# A nanobody against a possible phosphohistidine phosphatase

A tryptophan on a strand of the target, a possible phosphohistidine phosphatase from Pasteurellaceae, marks a site that extends onto a helix bearing a tyrosine, a phenylalanine and several acidic residues.

Target sequence: MNIWIMRHGEAGFNAATDSERPLTENGRKTAYKQGQWLAKRFLEQSIVPDKVIVSPYLRAQQTFEALNEGMQAVDFKRNLVNSSIEIWEGVTPGGDPENVKNYLDFLREEGAKNILIISHLPLVYDLVVSLTQHQDSVHFYPAVIAEIDWKTDFGKVSAIEYP

Starting nanobody (VHH): QVQLVESGGGVVQPGRSLRLSCAASGFTSSIFISGWYRQAPGKQRELVARILIGSLTPNYADSVKGRFTISRDNSKNTMYLQMNSLKPEDTAVYYCAAVLFDSGNRLKPHWGQGTQVTVSS

In silico complex, binder last:
Amino acid sequence: MNIWIMRHGEAGFNAATDSERPLTENGRKTAYKQGQWLAKRFLEQSIVPDKVIVSPYLRAQQTFEALNEGMQAVDFKRNLVNSSIEIWEGVTPGGDPENVKNYLDFLREEGAKNILIISHLPLVYDLVVSLTQHQDSVHFYPAVIAEIDWKTDFGKVSAIEYP
Amino acid sequence: QVQLVESGGGVVQPGRSLRLSCAASGFTSSIFISGWYRQAPGKQRELVARILIGSLTPNYADSVKGRFTISRDNSKNTMYLQMNSLKPEDTAVYYCAAVLFDSGNRLKPHWGQGTQVTVSS
């Protein structure tokens, strides 16, 4: 199973609640750029995502929107919006990395090959550590994408893309 | 022991509605994934609808999108499948499923015995 783990883009603080913090202009631009990279990678490898898992927080939702726009700019023929999109509270900042890992294993047993996750610190960091059994870690600046090659026994970070 | 009991199946005319219920008992943890599957004669069991605890986006088979709705009443440990605009192709035995963590902290599916739904004119 291949897993792409993305931290949301740069977000502002002018909001009534944390979950309503929107992306900045720079956060949107970097997420768009990351979408272009991801689309090229999918096209070169003939990858089609089976599922996209996104936090319900506004900044994660806006990151997904900007990412998808960036992918479309590269002529990515498969629209992620038409893929199996799951908005899941389990990938909010307070999410449990073991619950996420167990759900990914369940999806793998059902035949899922390629999963994209858009989430937050600390969860994105903790999930990489959990999937790699503490052998790898990633510094998740805003909009960073880590690609995980997750085999039966161990995951490995196979690529990191900085905006 | 986890027990799942389906009800609400029957024989209906095309275009009508049914509501399936699944009462769950005998579990010690929250149900992580709730689902409905169906099996028509001579076919493999297929997913109809599924929802992950804390998900805002239930997963539906393409053949039932916009017609079927999965829901759950946590106070009664009951999940439902509202089936609208029924078609003859929906004829099958419908199974509820509950996926929970086992003692080894692994997700394990549990199945009901099934309820027959027959859509015929």

All structures and changes in binding here are computed, and none is confirmed by experiment. Numbering runs sequentially along each chain, without an antibody scheme.

Initially, the binder's CDR2 loop hydrogen-bonds along target residues Ile85 to Glu89, while CDR1 and CDR3 meet the helix. Each design makes one mutation in the baseline, the best binder so far.

## CDR3 beside the helix

Is binding lower or higher after the binder's Leu107 is mutated to Lys?

Higher, by prediction. Leucine rests against the target's Asn102 and Phe106, whereas lysine finds no lasting partner. Target Asn102 also loses contact with binder Phe101 and gains it with binder Phe32. These contacts do not readily explain the improvement, but Lys107 enters the baseline.

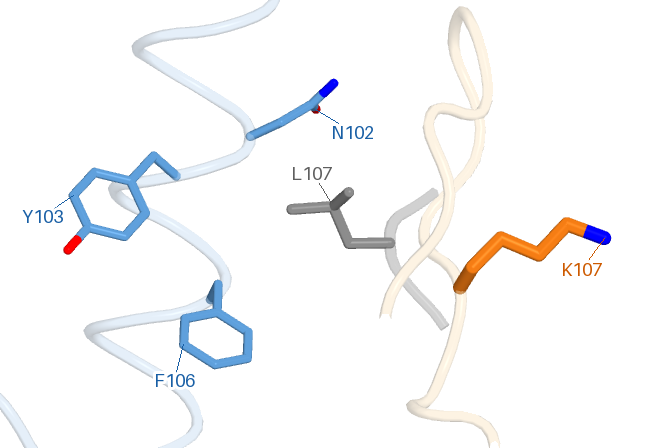
Leu107 to Lys near target Asn102, Tyr103 and Phe106, with the old side chain gray, the new one orange and target residues blue. Dashes in these pictures mark polar contacts in a single prediction; the description keeps to bonds found in a majority of the models.

## The loops across strand and helix

Would Leu52 to Ile, in CDR2, be expected to raise or lower binding relative to the baseline?

Neither; predicted binding is about the same. Both isomers lie against the target's Trp88 and Tyr103, suggesting that these rings accept either branching pattern in a hydrophobic side chain of this size. Leu52 stays.

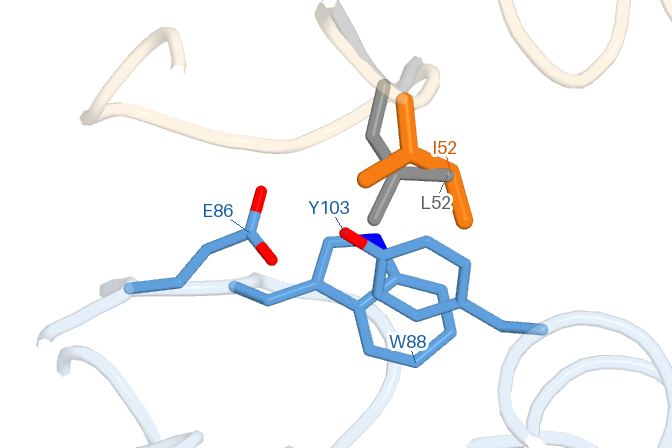
Leu52 to Ile, with target Glu86, Trp88 and Tyr103.

If the baseline acquires Leu56 to Ile, also in CDR2, which way does binding move?

Downward, the prediction says. Either residue touches target Ile87 and shares a backbone hydrogen bond with it, and binder Ser55 even gains a bond to that backbone. The contacts leave the decline unexplained, and Leu56 is kept.

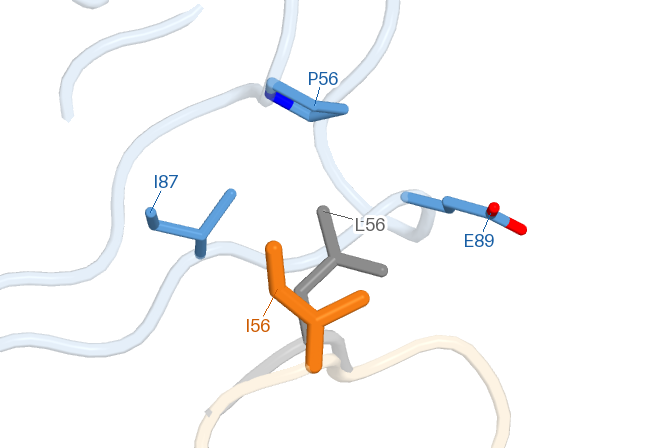
Leu56 to Ile, with target Pro56, Ile87 and Glu89.

Is binding lower or higher after Arg106 to Phe in CDR3?

Neither; it is computed to be essentially the same. Arginine forms salt bridges with target Asp105 and Asp153 but sits near the target's positive Arg108. Phenylalanine instead leans on target Asn102 and Asp105. Relief from repulsion and the new packing may offset the lost attraction. The baseline keeps Arg106.

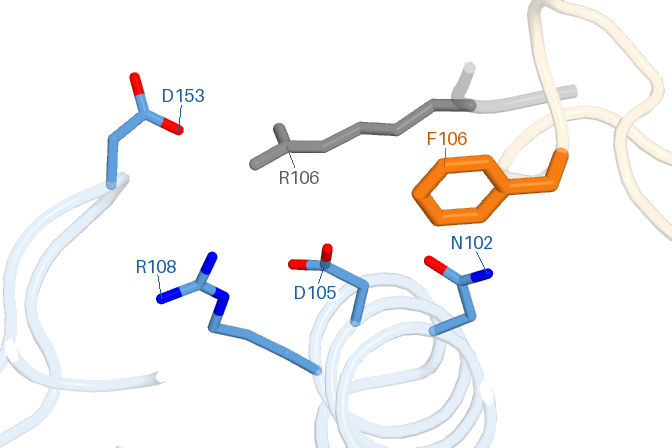
Arg106 to Phe, with target Asn102, Asp105, Arg108 and Asp153.

Should Gly54 to Ser, in CDR2, raise or lower binding?

Lower it, and steeply, in the prediction. Glycine makes a backbone-to-backbone hydrogen bond with target Glu89, while serine only grazes that residue and Trp88. The binder moves, separating its Phe32 from target Asn102 and Tyr103, and its Val99 from target Phe106. The loop may need glycine's small size or backbone freedom to approach the strand. This design is dropped.

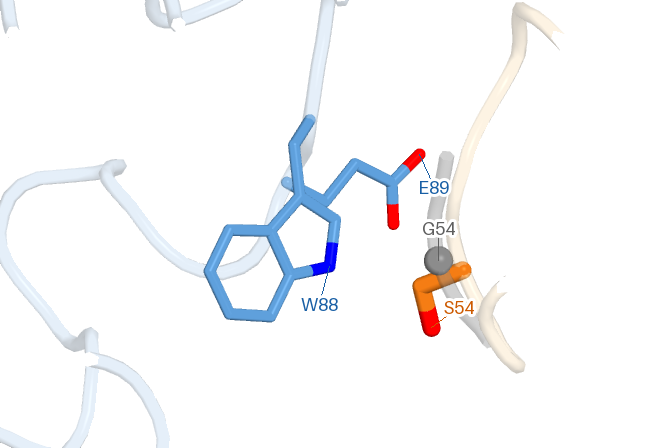
Gly54 to Ser, with target Trp88 and Glu89.

Suppose the baseline takes Phe32 to Leu in CDR1: where does binding go?

Down, as modelled. The phenyl ring reaches the target's Trp88, Asn102 and Tyr103, but leucine merely brushes Asn102. A broad, flat side chain seems better able to span this aromatic patch, and Phe32 remains.

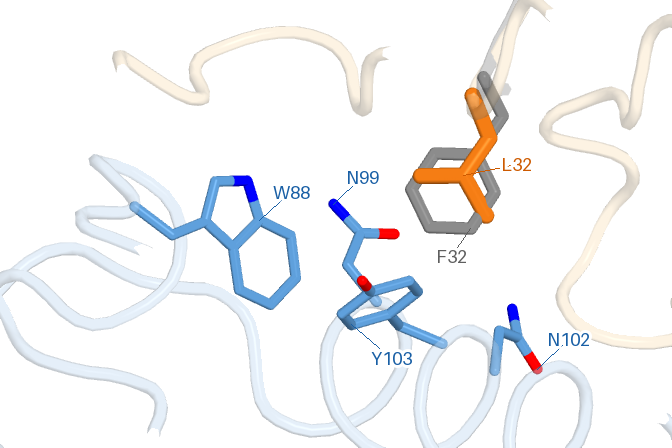
Phe32 to Leu, with target Trp88, Asn99, Asn102 and Tyr103.

Is binding weaker or stronger after Gly54 to Leu?

Far weaker, by prediction. This design cannot be placed reliably on the target, so nothing can be said of what replaces glycine's bond to target Glu89. Since a small polar residue and a larger hydrophobic one both fare badly, the likely problem is having a side chain here at all. Gly54 stays.

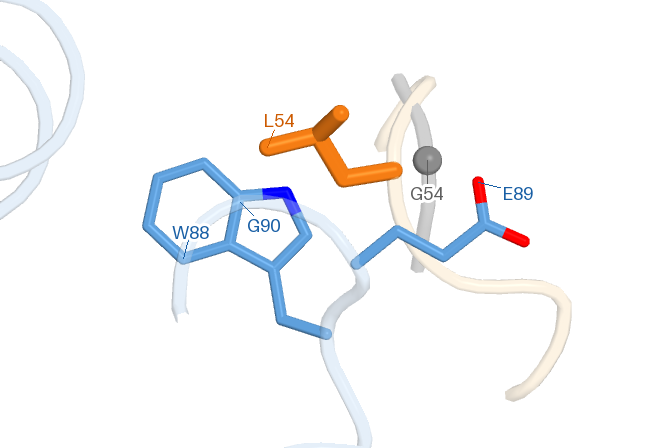
Gly54 to Leu, with the variant laid onto the earlier design's pose beside target Trp88, Glu89 and Gly90.

Relative to the baseline, would Leu52 to Gly raise or lower binding?

Lower it, by a large computed margin. Leucine's packing against target Trp88 and Tyr103 gives way to faint contact with Glu86 and Tyr103, and the binder settles differently. Its Phe32 and Ile33 leave target Tyr103, and Phe32 also leaves target Asn102. Binder Ile53 now meets target Trp88 and Tyr103, and binder Ser34 meets target Phe106, apparently without making up for the missing hydrophobic bulk. Leu52 is retained.

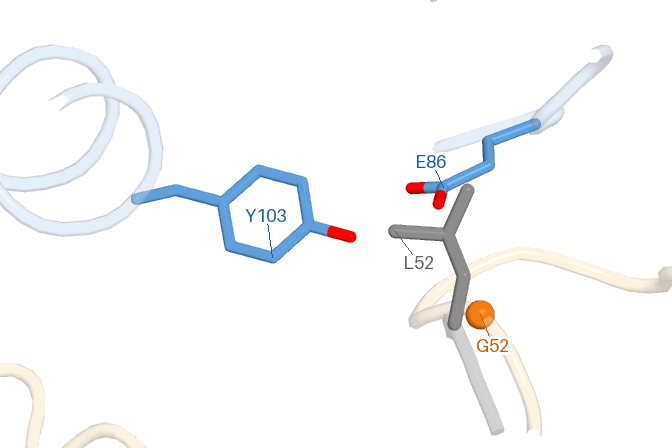
Leu52 to Gly, with the old binder laid onto the new pose beside target Glu86 and Tyr103.

## The charged rim

If Asn59 to Ser is made in CDR2, which direction does binding take?

Probably none; the prediction stays flat. Asparagine skims the target's Lys51 and Ser84, while serine hydrogen-bonds to Lys51. A bond at the rim may gain little because water can serve the same groups. Asn59 stays.

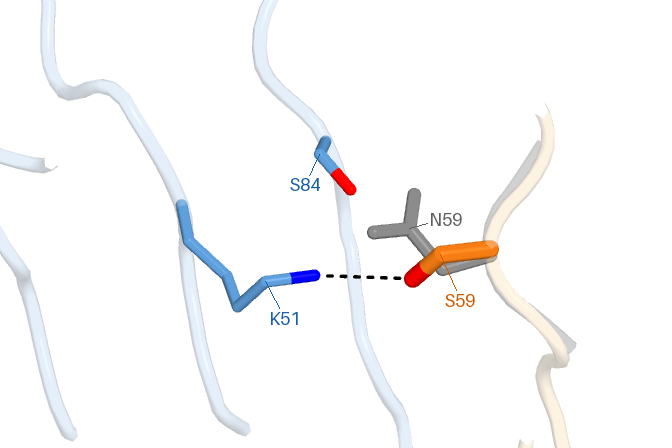
Asn59 to Ser, with target Lys51 and Ser84.

Is binding lower or higher after Pro109 to Arg in CDR3?

Higher, as computed. Proline has no persistent contact with the target, whereas arginine forms a salt bridge with target Glu110. Elsewhere, binder Ser55 bonds to the backbone of target Ile87, binder Thr57 meets target Glu86, and binder Phe101 regains target Asn102. A long, positive side chain plausibly suits this acidic end of the helix. Arg109 joins Lys107 in the baseline.

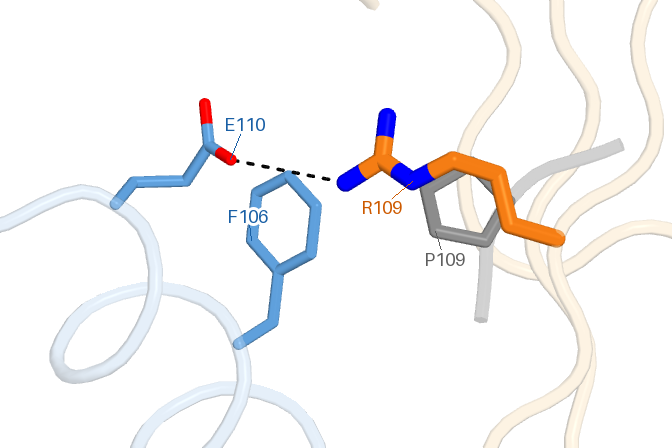
Pro109 to Arg, with target Phe106 and Glu110.

## Around the target's aromatic rings

Would Arg50 to Tyr, in CDR2, be expected to raise or lower binding?

Raise it, according to the prediction. Arginine touches target Phe106 and forms a salt bridge with target Glu110, but lies near the target's like-charged Lys51. Tyrosine keeps the Phe106 contact and adds both packing and a hydrogen bond with target Tyr103. Binder Leu47 also comes against target Phe106 and Glu110. Aromatic packing and reduced repulsion probably outweigh the lost salt bridge. Tyr50 is carried forward.

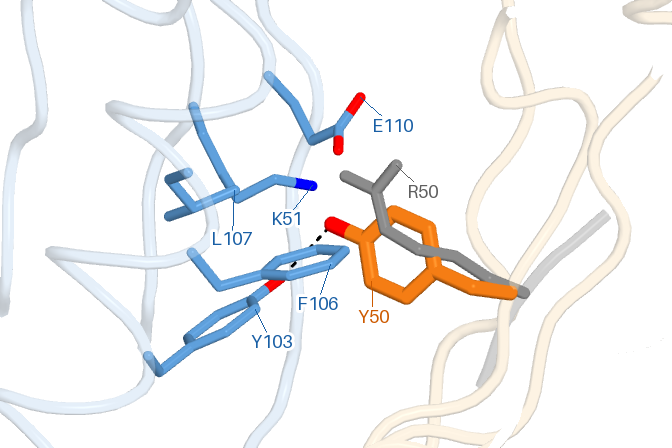
Arg50 to Tyr, with target Lys51, Tyr103, Phe106 and Glu110.

If this baseline acquires Ile33 to Trp in CDR1, which way does binding move?

Downward, in the calculation. Isoleucine contacts both Tyr103 and Phe106 of the target, but tryptophan keeps only Phe106. In CDR3, Phe101 loses target Asn102, and binder Asn105 loses its hydrogen bonds to target Glu98 and Asn102. The bulky ring may disturb how the neighbouring loop sits on the helix. Ile33 stays.

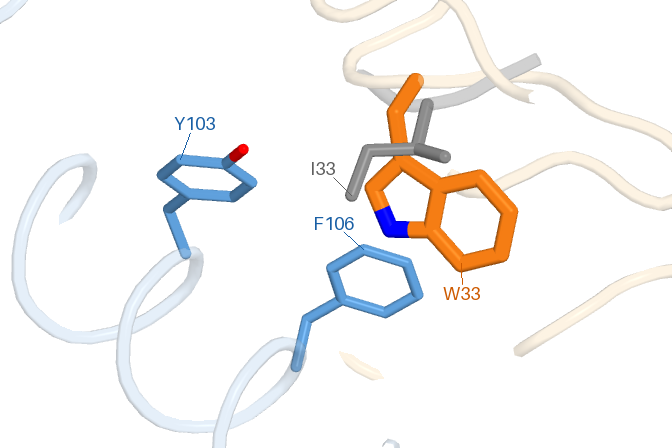
Ile33 to Trp, with target Tyr103 and Phe106.

Is binding lower or higher after Leu52 to Trp?

Much lower, as predicted. Tryptophan retains leucine's contacts with target Trp88 and Tyr103 and extends to Asn102 and Phe106. However, binder Phe32 loses the target's Trp88, Asn99 and Asn102. The larger residue seems to win its contacts by crowding out a valuable neighbour, and the design is set aside.

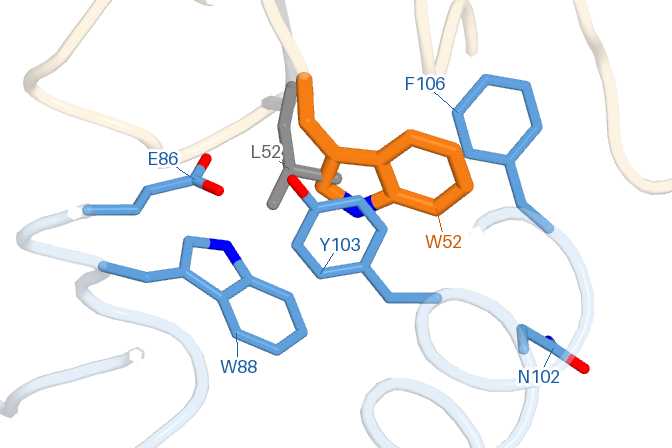
Leu52 to Trp, with target Trp88, Asn102, Tyr103 and Phe106.

## CDR2 along the strand

Would Ser55 to Asn raise or lower binding against the baseline?

Lower it, the prediction indicates. Both residues touch and hydrogen-bond to target Glu86, but asparagine lacks serine's bond to the backbone of target Ile87. Binder Thr57 also loses its bond to that backbone and its packing against target Glu86. Serine's short hydroxyl side chain probably fits closer to the strand, and it is kept.

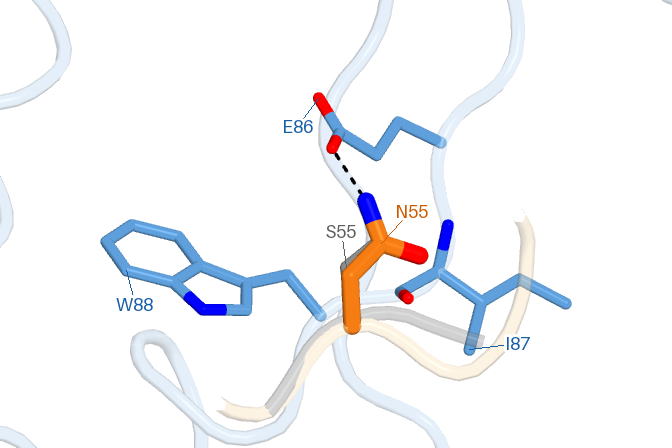
Ser55 to Asn, with target Glu86, Ile87 and Trp88.

With Tyr50 and Arg109 now in the baseline, where does Leu56 to Ile send binding?

Probably nowhere; it is modelled as about level. Packing and the backbone bond with target Ile87 persist, and binder Ser55 gains contact with target Trp88. The same mutation is unfavourable on the earlier baseline, so its effect may depend on context, though the contacts do not show how. Leu56 stays.

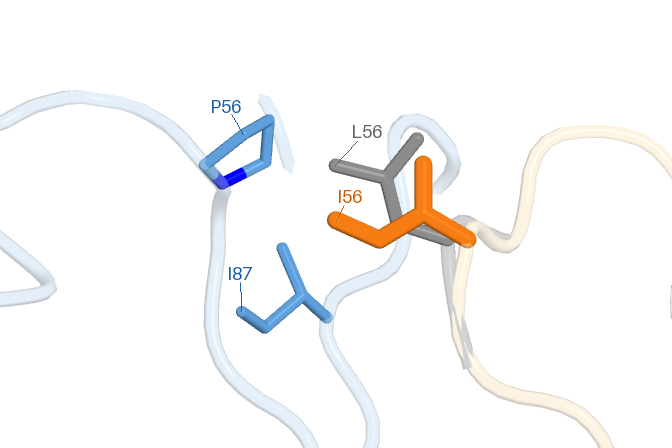
Leu56 to Ile, with target Pro56 and Ile87.

## The whole interface

The best design combines Arg50 to Tyr, Leu107 to Lys and Pro109 to Arg, and is predicted to bind far better than the start.

Its sequence: QVQLVESGGGVVQPGRSLRLSCAASGFTSSIFISGWYRQAPGKQRELVAYILIGSLTPNYADSVKGRFTISRDNSKNTMYLQMNSLKPEDTAVYYCAAVLFDSGNRKKRHWGQGTQVTVSS

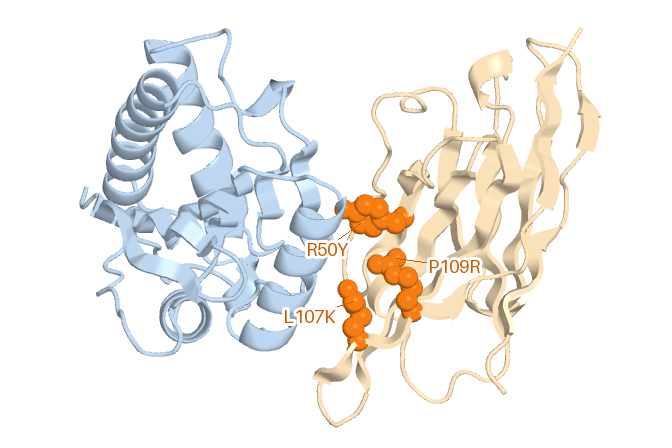
The final complex, with the target pale blue, the binder pale orange and side chains that differ from the start as orange spheres.

In this confidently modelled interface, binder Lys107 and Arg109 both form salt bridges with target Glu109, while target Glu110 meets the binder's framework residues Tyr37 and Leu47.

The predictions favor a fitted hydrophobic cover for the target's Trp88, Tyr103 and Phe106: aromatic rings at binder positions 32 and 50, isoleucine at 33, and leucine or isoleucine at 52. Along the target's strand, they favor close hydrogen bonding from the binder's Gly54, Ser55 and the backbone of Leu56. Near the acidic end of the helix, they favor positive side chains at binder positions 107 and 109.

They argue against giving binder position 54 a side chain, stripping the one at 52, putting tryptophan at 33 or 52, or using leucine at 32 or asparagine at 55. Each of these costs contacts, often those of other binder residues as well.